Engineer: The target is an HPt domain-containing protein from Alphaproteobacteria, possibly one domain of a longer chain. The binder is a 63-residue minibinder.
Target sequence: MKVRLSLNQRYGVYLENDPMPHHPSPIDHTHLDNFTGGDKALQDEVIDIFIKNAPNYFAALETSSPQDWRTALHRLKGAARSIGAKPLALLAQTAEKAEPKDYEAHRCALRQEIARLKSTIAR
Starting binder sequence: NKKEKKLKLLIKLLFIITTRAFKIAVSSSKDGSDDDDDDIYAISEFLLLTLSEVMKFIREQEQ

Folding the sequences together gives this model.
Amino acid sequence: MKVRLSLNQRYGVYLENDPMPHHPSPIDHTHLDNFTGGDKALQDEVIDIFIKNAPNYFAALETSSPQDWRTALHRLKGAARSIGAKPLALLAQTAEKAEPKDYEAHRCALRQEIARLKSTIAR
Amino acid sequence: NKKEKKLKLLIKLLFIITTRAFKIAVSSSKDGSDDDDDDIYAISEFLLLTLSEVMKFIREQEQ
């Protein structure tokens, strides 16, 4: 059973929502283009590096410690911002302030966004 | 060919990340702004990820 969240407007999880100010692309290509000087192969490598390391961030999120939770999300936010993954960075920023009862819902939202990002690479 | 191209990409990426981190660090040292600390932390995290990939790649080439 899928977790249904009232977070869809703030996190870009689209259970029936349409986040108006949110860019639909998982990656801001203008940011990435500025970062890489327009080198498409370099852009792909930047994203691949992030994807290869995403499991490490989720391993760190398997915690009940609010301090460890916040540290892991701060790191994930930083990595996401660096590559222009702005929806993911926003989800991580919001999740930093979550209460422990909501941690699993936030893990699910983050997982969905990473999966969406991966499908964009395969495109 | 593809292996050499990937190493070249990784080294170029390292240079870009380092240059950007330096620019952010120079800006943040002026007033000690908390916003710049988040940007420095962000680029530092990705620098470590990139270095890890470079080291893995070099290890594969030393076979």
How does the starting design sit?

Analyst: It lays two helices across the target's helices. On helix 1, Lys6 and Lys12 pair with the target's Glu45 and Asp39, while Leu9, Leu13, Ile16 and Ile17 cover Ala41, Leu42, Val46 and Phe35. On helix 2, Tyr41, Ala42, Glu45, Phe46, Leu49 and Glu53 run along a surface that includes His74, Arg75, Gly78, Ser82, Tyr57 and Asn53. Keep in mind that every structure and outcome we discuss is computed; no one has measured binding.

Engineer: First design: F46L, in the middle of helix 2. Claim: the F46L variant is a better binder than the starting design. Agree or disagree?

Analyst: Agree, it is predicted to bind better, so it becomes the current lead. The contacts don't explain why. Phe46 touches the target's Val46, Ile49, Ser82 and Ile83; Leu46 keeps only Val46 and Ser82, and a hydrogen bond from the backbone of the binder's Ala42 to Ser82 disappears.

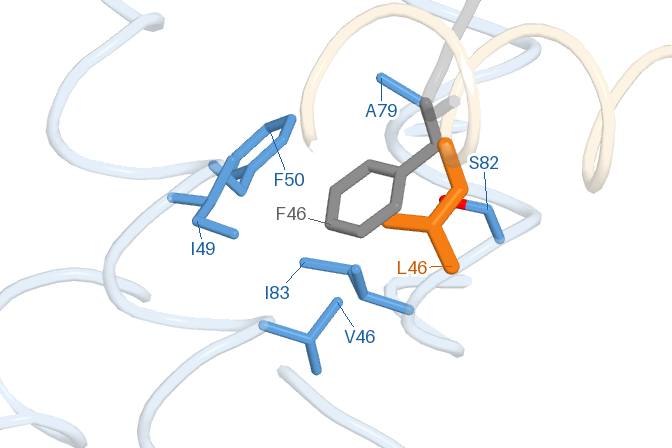
F46L with the old side chain in gray, the new one in orange and target residues, including Val46, Ile49, Ser82 and Ile83, in blue. Only one of the repeated predictions is pictured each time, with dashes for its possible hydrogen bonds; the discussion ignores those that don't recur across predictions.

Engineer: Next, L49Y, one turn further along helix 2. Does it strengthen how the binder holds onto the target?

Analyst: No, predicted binding gets much weaker, and the current lead stays. Leu49 rests against the target's Asn53. The model finds no dependable placement for Tyr49, perhaps because the ring is too bulky for this spot.

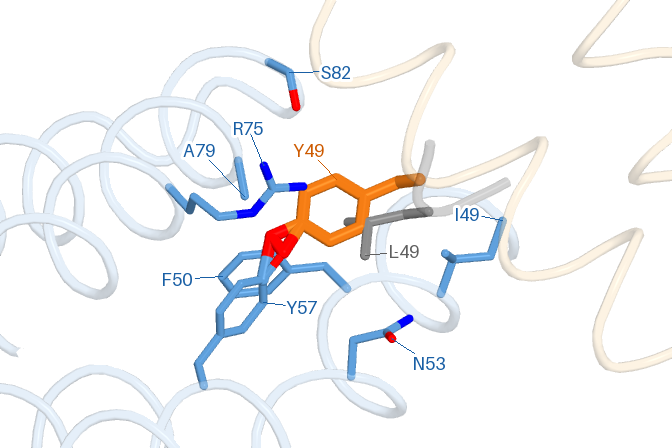
L49Y, drawn with target residues including Phe50, Asn53 and Tyr57.

Engineer: R20N, towards the end of helix 1. Is it something I'd regret ordering, binding-wise?

Analyst: Not really; predicted binding is about unchanged, so the lead stays. Arg20 lies against the target's Phe35, and the smaller Asn20 does too. Arginine's charge has no acidic partner here, which may be why losing it costs little.

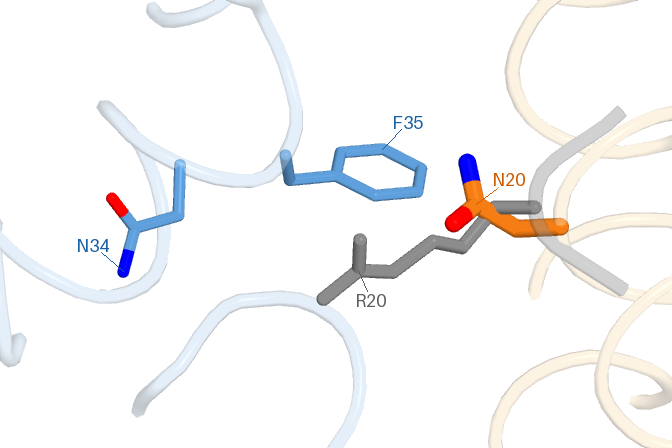
R20N beside the target's Asn34 and Phe35.

Engineer: A pair on helix 2: D38T and E53K. Classify their joint effect on interface affinity: enhancing, neutral, or detrimental?

Analyst: Neutral, by prediction, and the lead is kept. Asp38 has a salt bridge with the target's Arg81, while Thr38 merely touches it. Glu53 pairs with the target's Lys52; Lys53 pairs with Asp48 instead, and both touch Ile49. One salt bridge replacing another may help balance the pair, but the swaps aren't separated.

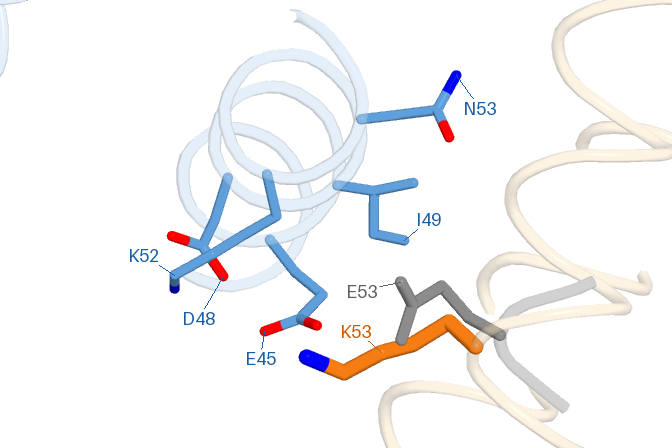
E53K with target residues including Asp48, Ile49 and Lys52.

Engineer: Hey, L10Y and R20V on helix 1 plus E45M on helix 2: good idea or bad idea for binding?

Analyst: Bad idea; predicted binding drops sharply, and the lead doesn't change. Leu10 touches the target's Glu45, and Arg20 touches Phe35. The binder's Glu45 hydrogen-bonds to Tyr57 and forms a salt bridge with Arg75. None of the three new side chains is placed with confidence. Methionine can't replace that charge, a plausible part of the loss, but the trio can't be untangled.

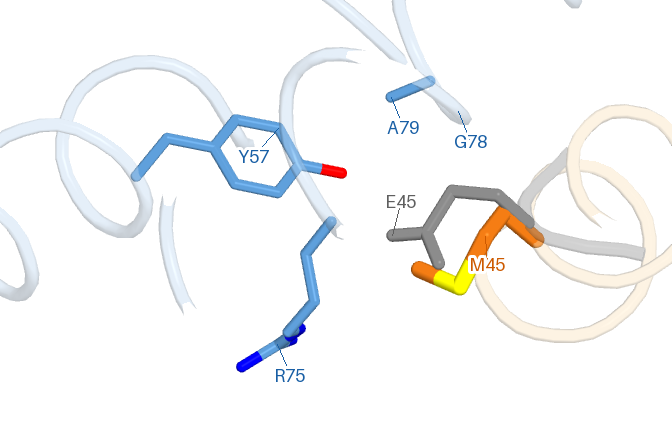
E45M, drawn with the target's Tyr57, Arg75, Gly78 and Ala79.

Engineer: Now E45Q alone. Claim: this variant is a better binder than the current lead. Agree or disagree?

Analyst: Disagree; it is predicted to bind worse, and the lead stands. Glu45 has its bonds to the target's Tyr57 and Arg75 and also lies against Ala79. Gln45 holds no steady contact. Glutamine is similar in size but uncharged, so the lost charge is the likely reason.

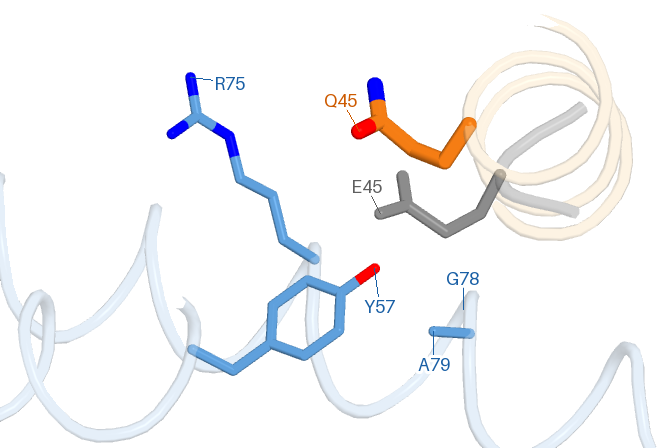
E45Q, drawn with the target's Tyr57, Arg75, Gly78 and Ala79.

Engineer: R20T on helix 1 together with L49M on helix 2. Do they strengthen how the binder holds onto the target?

Analyst: Yes, predicted binding is stronger, and both swaps carry forward in a new current lead. Thr20 still touches the target's Phe35, as Arg20 does. Met49 reaches Phe50, Asn53, Tyr57 and Ala79, where Leu49 meets only Asn53. Methionine's longer, flexible side chain may account for the gain, though the pair was not split.

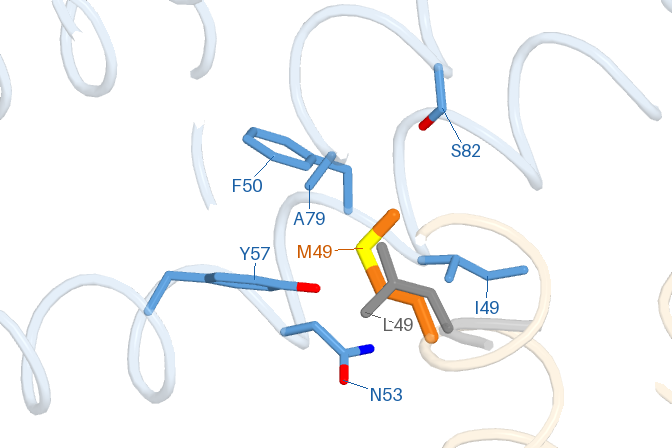
L49M among target residues including Phe50, Asn53, Tyr57 and Ala79.

Engineer: D36A, near the start of helix 2. Is it something I'd regret ordering, binding-wise?

Analyst: Not really; binding is expected to be about unchanged, and the lead stays. Neither Asp36 nor Ala36 has steady contact with the target, so there is little here to gain or lose.

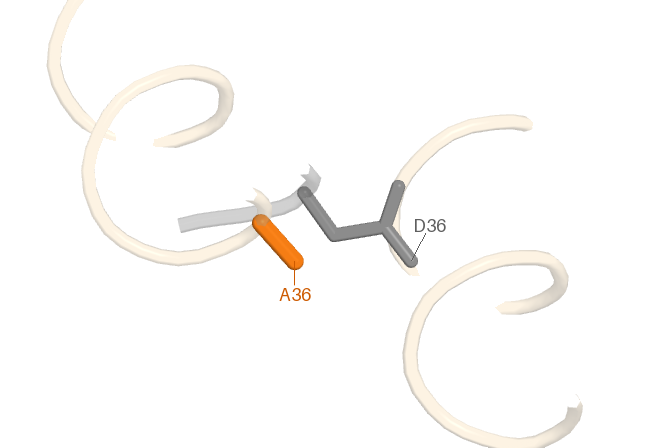
D36A, with no target residue close enough to be drawn.

Engineer: Three together: L10Y and T18A on helix 1, A42D on helix 2. Classify the effect on interface affinity: enhancing, neutral, or detrimental?

Analyst: Enhancing, and by a wide margin in the predictions; all three enter the new current lead. Tyr10 keeps Leu10's contact with the target's Glu45 and adds a hydrogen bond. Position 18 has no steady contact before or after. Ala42 touches Ser82; Asp42 does too, and adds a salt bridge with Arg81. That opposite-charge pairing is a reasonable suspect, but the credit is shared.

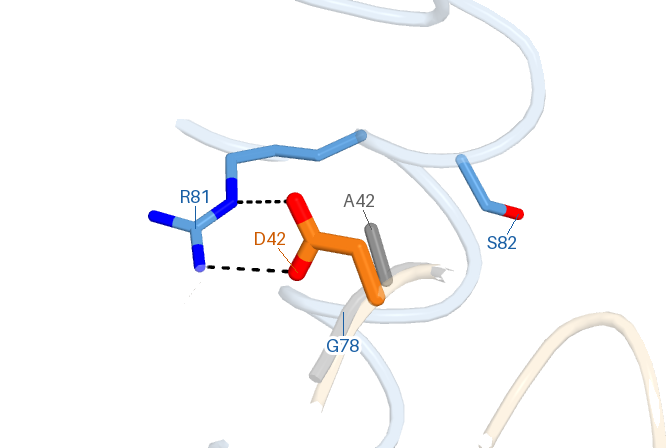
A42D beside the target's Gly78, Arg81 and Ser82.

Engineer: Hey, D38E: good idea or bad idea for binding?

Analyst: Neither, really. Predicted binding holds about steady, and the lead remains. Asp38 and Glu38 both form a salt bridge with the target's Arg81, so the same charge seems to do the same job.

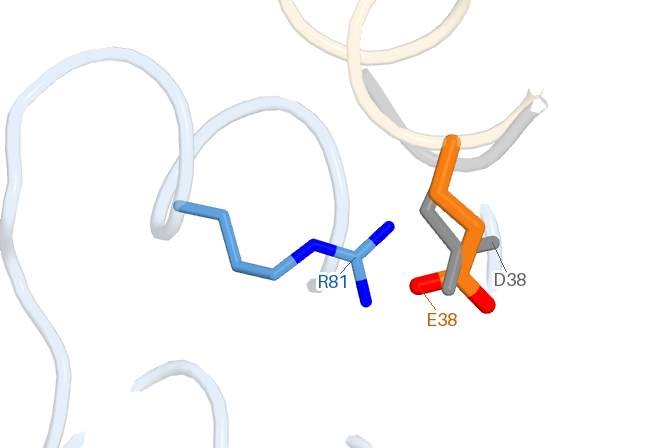
D38E beside the target's Arg81.

Engineer: L13E, mid helix 1, with D42E on helix 2. Claim: this variant is a better binder than the current lead. Agree or disagree?

Analyst: Disagree; it is predicted to bind far worse, and the lead stays. Leu13 sits among the target's Phe35, Leu42 and Val46, while Asp42 holds Arg81. Neither new side chain gets a trustworthy placement. A charge in Leu13's greasy surroundings is the likelier culprit, though the two swaps come together.

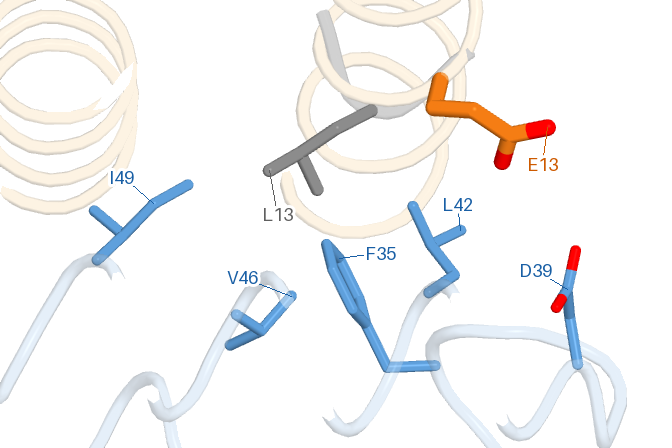
L13E laid onto the earlier design's pose, with target residues including Phe35, Leu42 and Val46.

Engineer: D38L, Y41T and E45Y, all on helix 2. Do they strengthen how the binder holds onto the target?

Analyst: No, predicted binding gets much weaker, and the lead is unchanged. Leu38 touches the target's His31, Arg81 and Ser82 but gives up Asp38's salt bridge. Thr41, like Tyr41, only grazes His74. Tyr45 touches His74, Arg75, Gly78 and Ala79 yet loses Glu45's bonds to Tyr57 and Arg75. Lost charge pairing may explain the drop, with no single swap to blame.

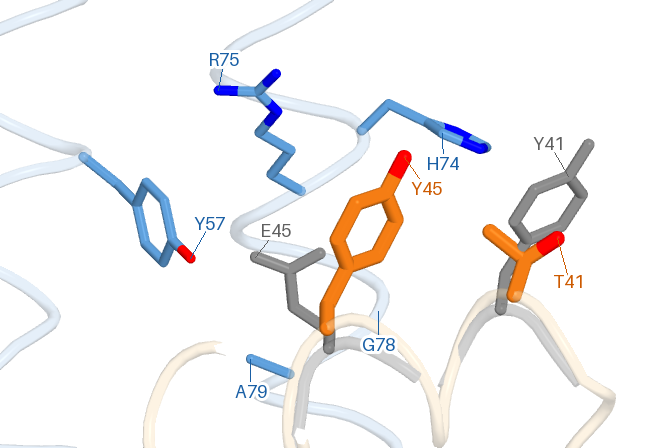
E45Y and Y41T with target residues including Tyr57, His74 and Arg75.

Engineer: Y10F and L13R, both on helix 1. Something I'd regret ordering, binding-wise?

Analyst: Probably; predicted binding gets much worse, and the lead holds. Tyr10 has its hydrogen bond to the target's Glu45, which phenylalanine cannot make. Leu13 again leaves its greasy neighbors for a charged side chain. The model places neither replacement confidently, and the damage can't be divided between them.

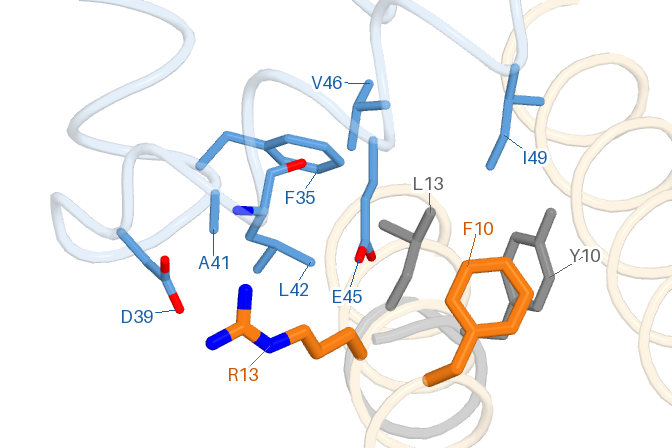
L13R and Y10F with target residues including Phe35, Leu42, Glu45 and Val46.

Engineer: M49L with S52Q, on helix 2. Classify the effect on interface affinity: enhancing, neutral, or detrimental?

Analyst: Detrimental, by prediction, so the lead stays. Met49 touches the target's Phe50, Asn53, Tyr57 and Ala79; Leu49 keeps only Asn53. Ser52 and Gln52 both just brush Asn53. The shorter reach of leucine is the likelier reason, though the pair isn't separated.

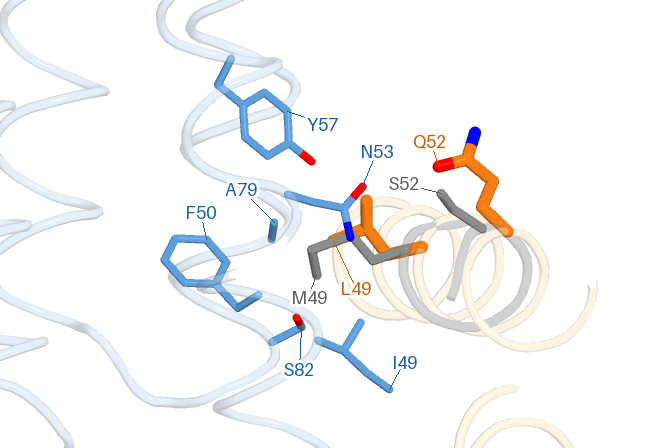
M49L and S52Q with target residues including Phe50, Asn53, Tyr57 and Ala79.

Engineer: Hey, L9Y, on helix 1: good idea or bad idea for binding?

Analyst: Bad idea; predicted binding drops, and the lead stays. Leu9 touches the target's Ala41, Leu42 and Glu45. Tyr9 keeps the first two and loses Glu45. The larger, more polar side chain may simply suit this spot less well.

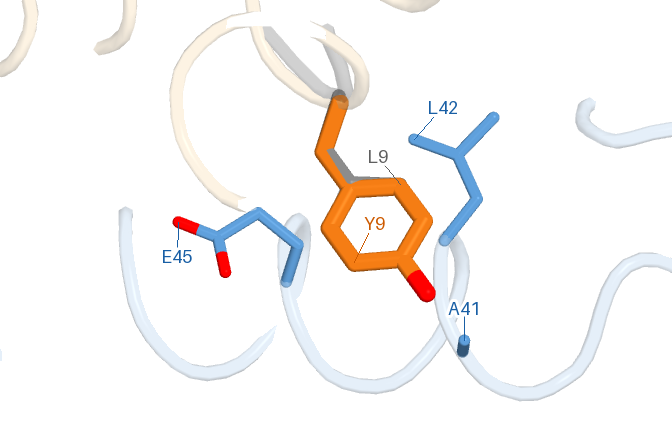
L9Y beside the target's Ala41, Leu42 and Glu45.

Engineer: Y41F, near the start of helix 2. Claim: this variant is a better binder than the current lead. Agree or disagree?

Analyst: Agree, it is predicted to bind better, and it takes over as the current lead. Tyr41 only grazes the target's His74, while Phe41 lies against His74, Arg75 and Gly78. Losing the polar hydroxyl may let the ring settle here.

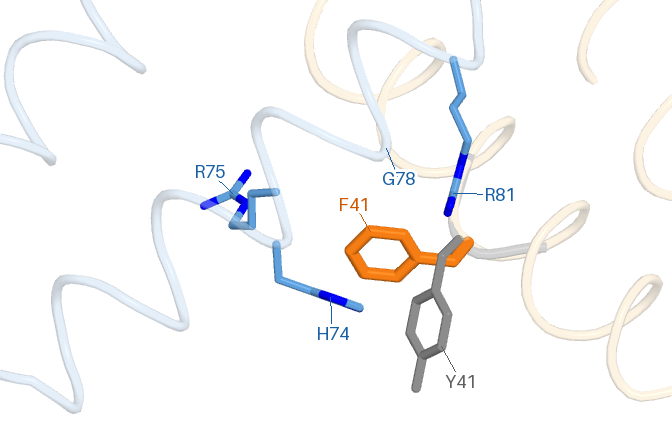
Y41F with the target's His74, Arg75, Gly78 and Arg81.

Engineer: So where does that leave us?

Analyst: That last design is the best overall, predicted to bind far better than the start. It carries L10Y, T18A, R20T, Y41F, A42D, F46L and L49M.
Final binder sequence: NKKEKKLKLYIKLLFIIATTAFKIAVSSSKDGSDDDDDDIFDISELLLMTLSEVMKFIREQEQ

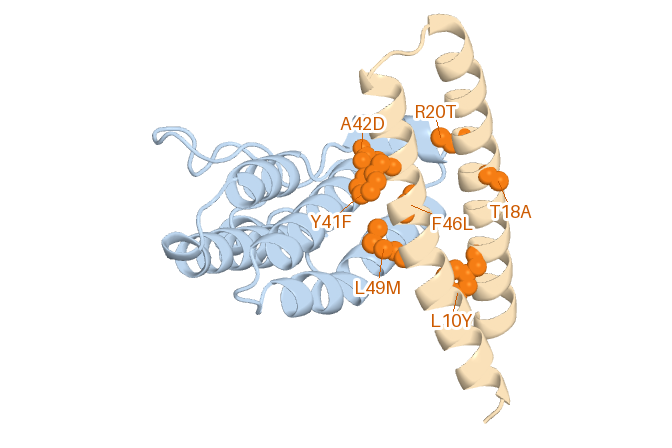
The whole final complex, target pale blue and binder pale orange, with side chains that differ from the start as orange spheres.

Engineer: What does this target want from a binder?

Analyst: On helix 1, the predictions favor a greasy face. Leucine beats tyrosine at 9, and both designs with a charge at 13 fare far worse, though each has a second swap. Tyrosine at 10 appears in one much better trio and one much worse one, so its value depends on company. Position 20 tolerates asparagine; threonine there arrives with L49M. Lys6 and Lys12 face acidic residues but are never tested.

On helix 2, keep glutamate at 45, facing the target's Tyr57 and Arg75: glutamine alone is worse, and the designs with methionine or tyrosine do far worse in company. The predictions favor phenylalanine at 41, leucine over phenylalanine at 46 for reasons the contacts don't show, and probably a long, flexible methionine at 49, where tyrosine does badly. Aspartate at 42 looks promising opposite Arg81, but it arrives in a trio. Position 38 accepts either acid, and position 36 matters little.

Above all, avoid charges in the greasy patch around Phe35, Leu42 and Val46, and avoid giving up the acid that faces Arg75.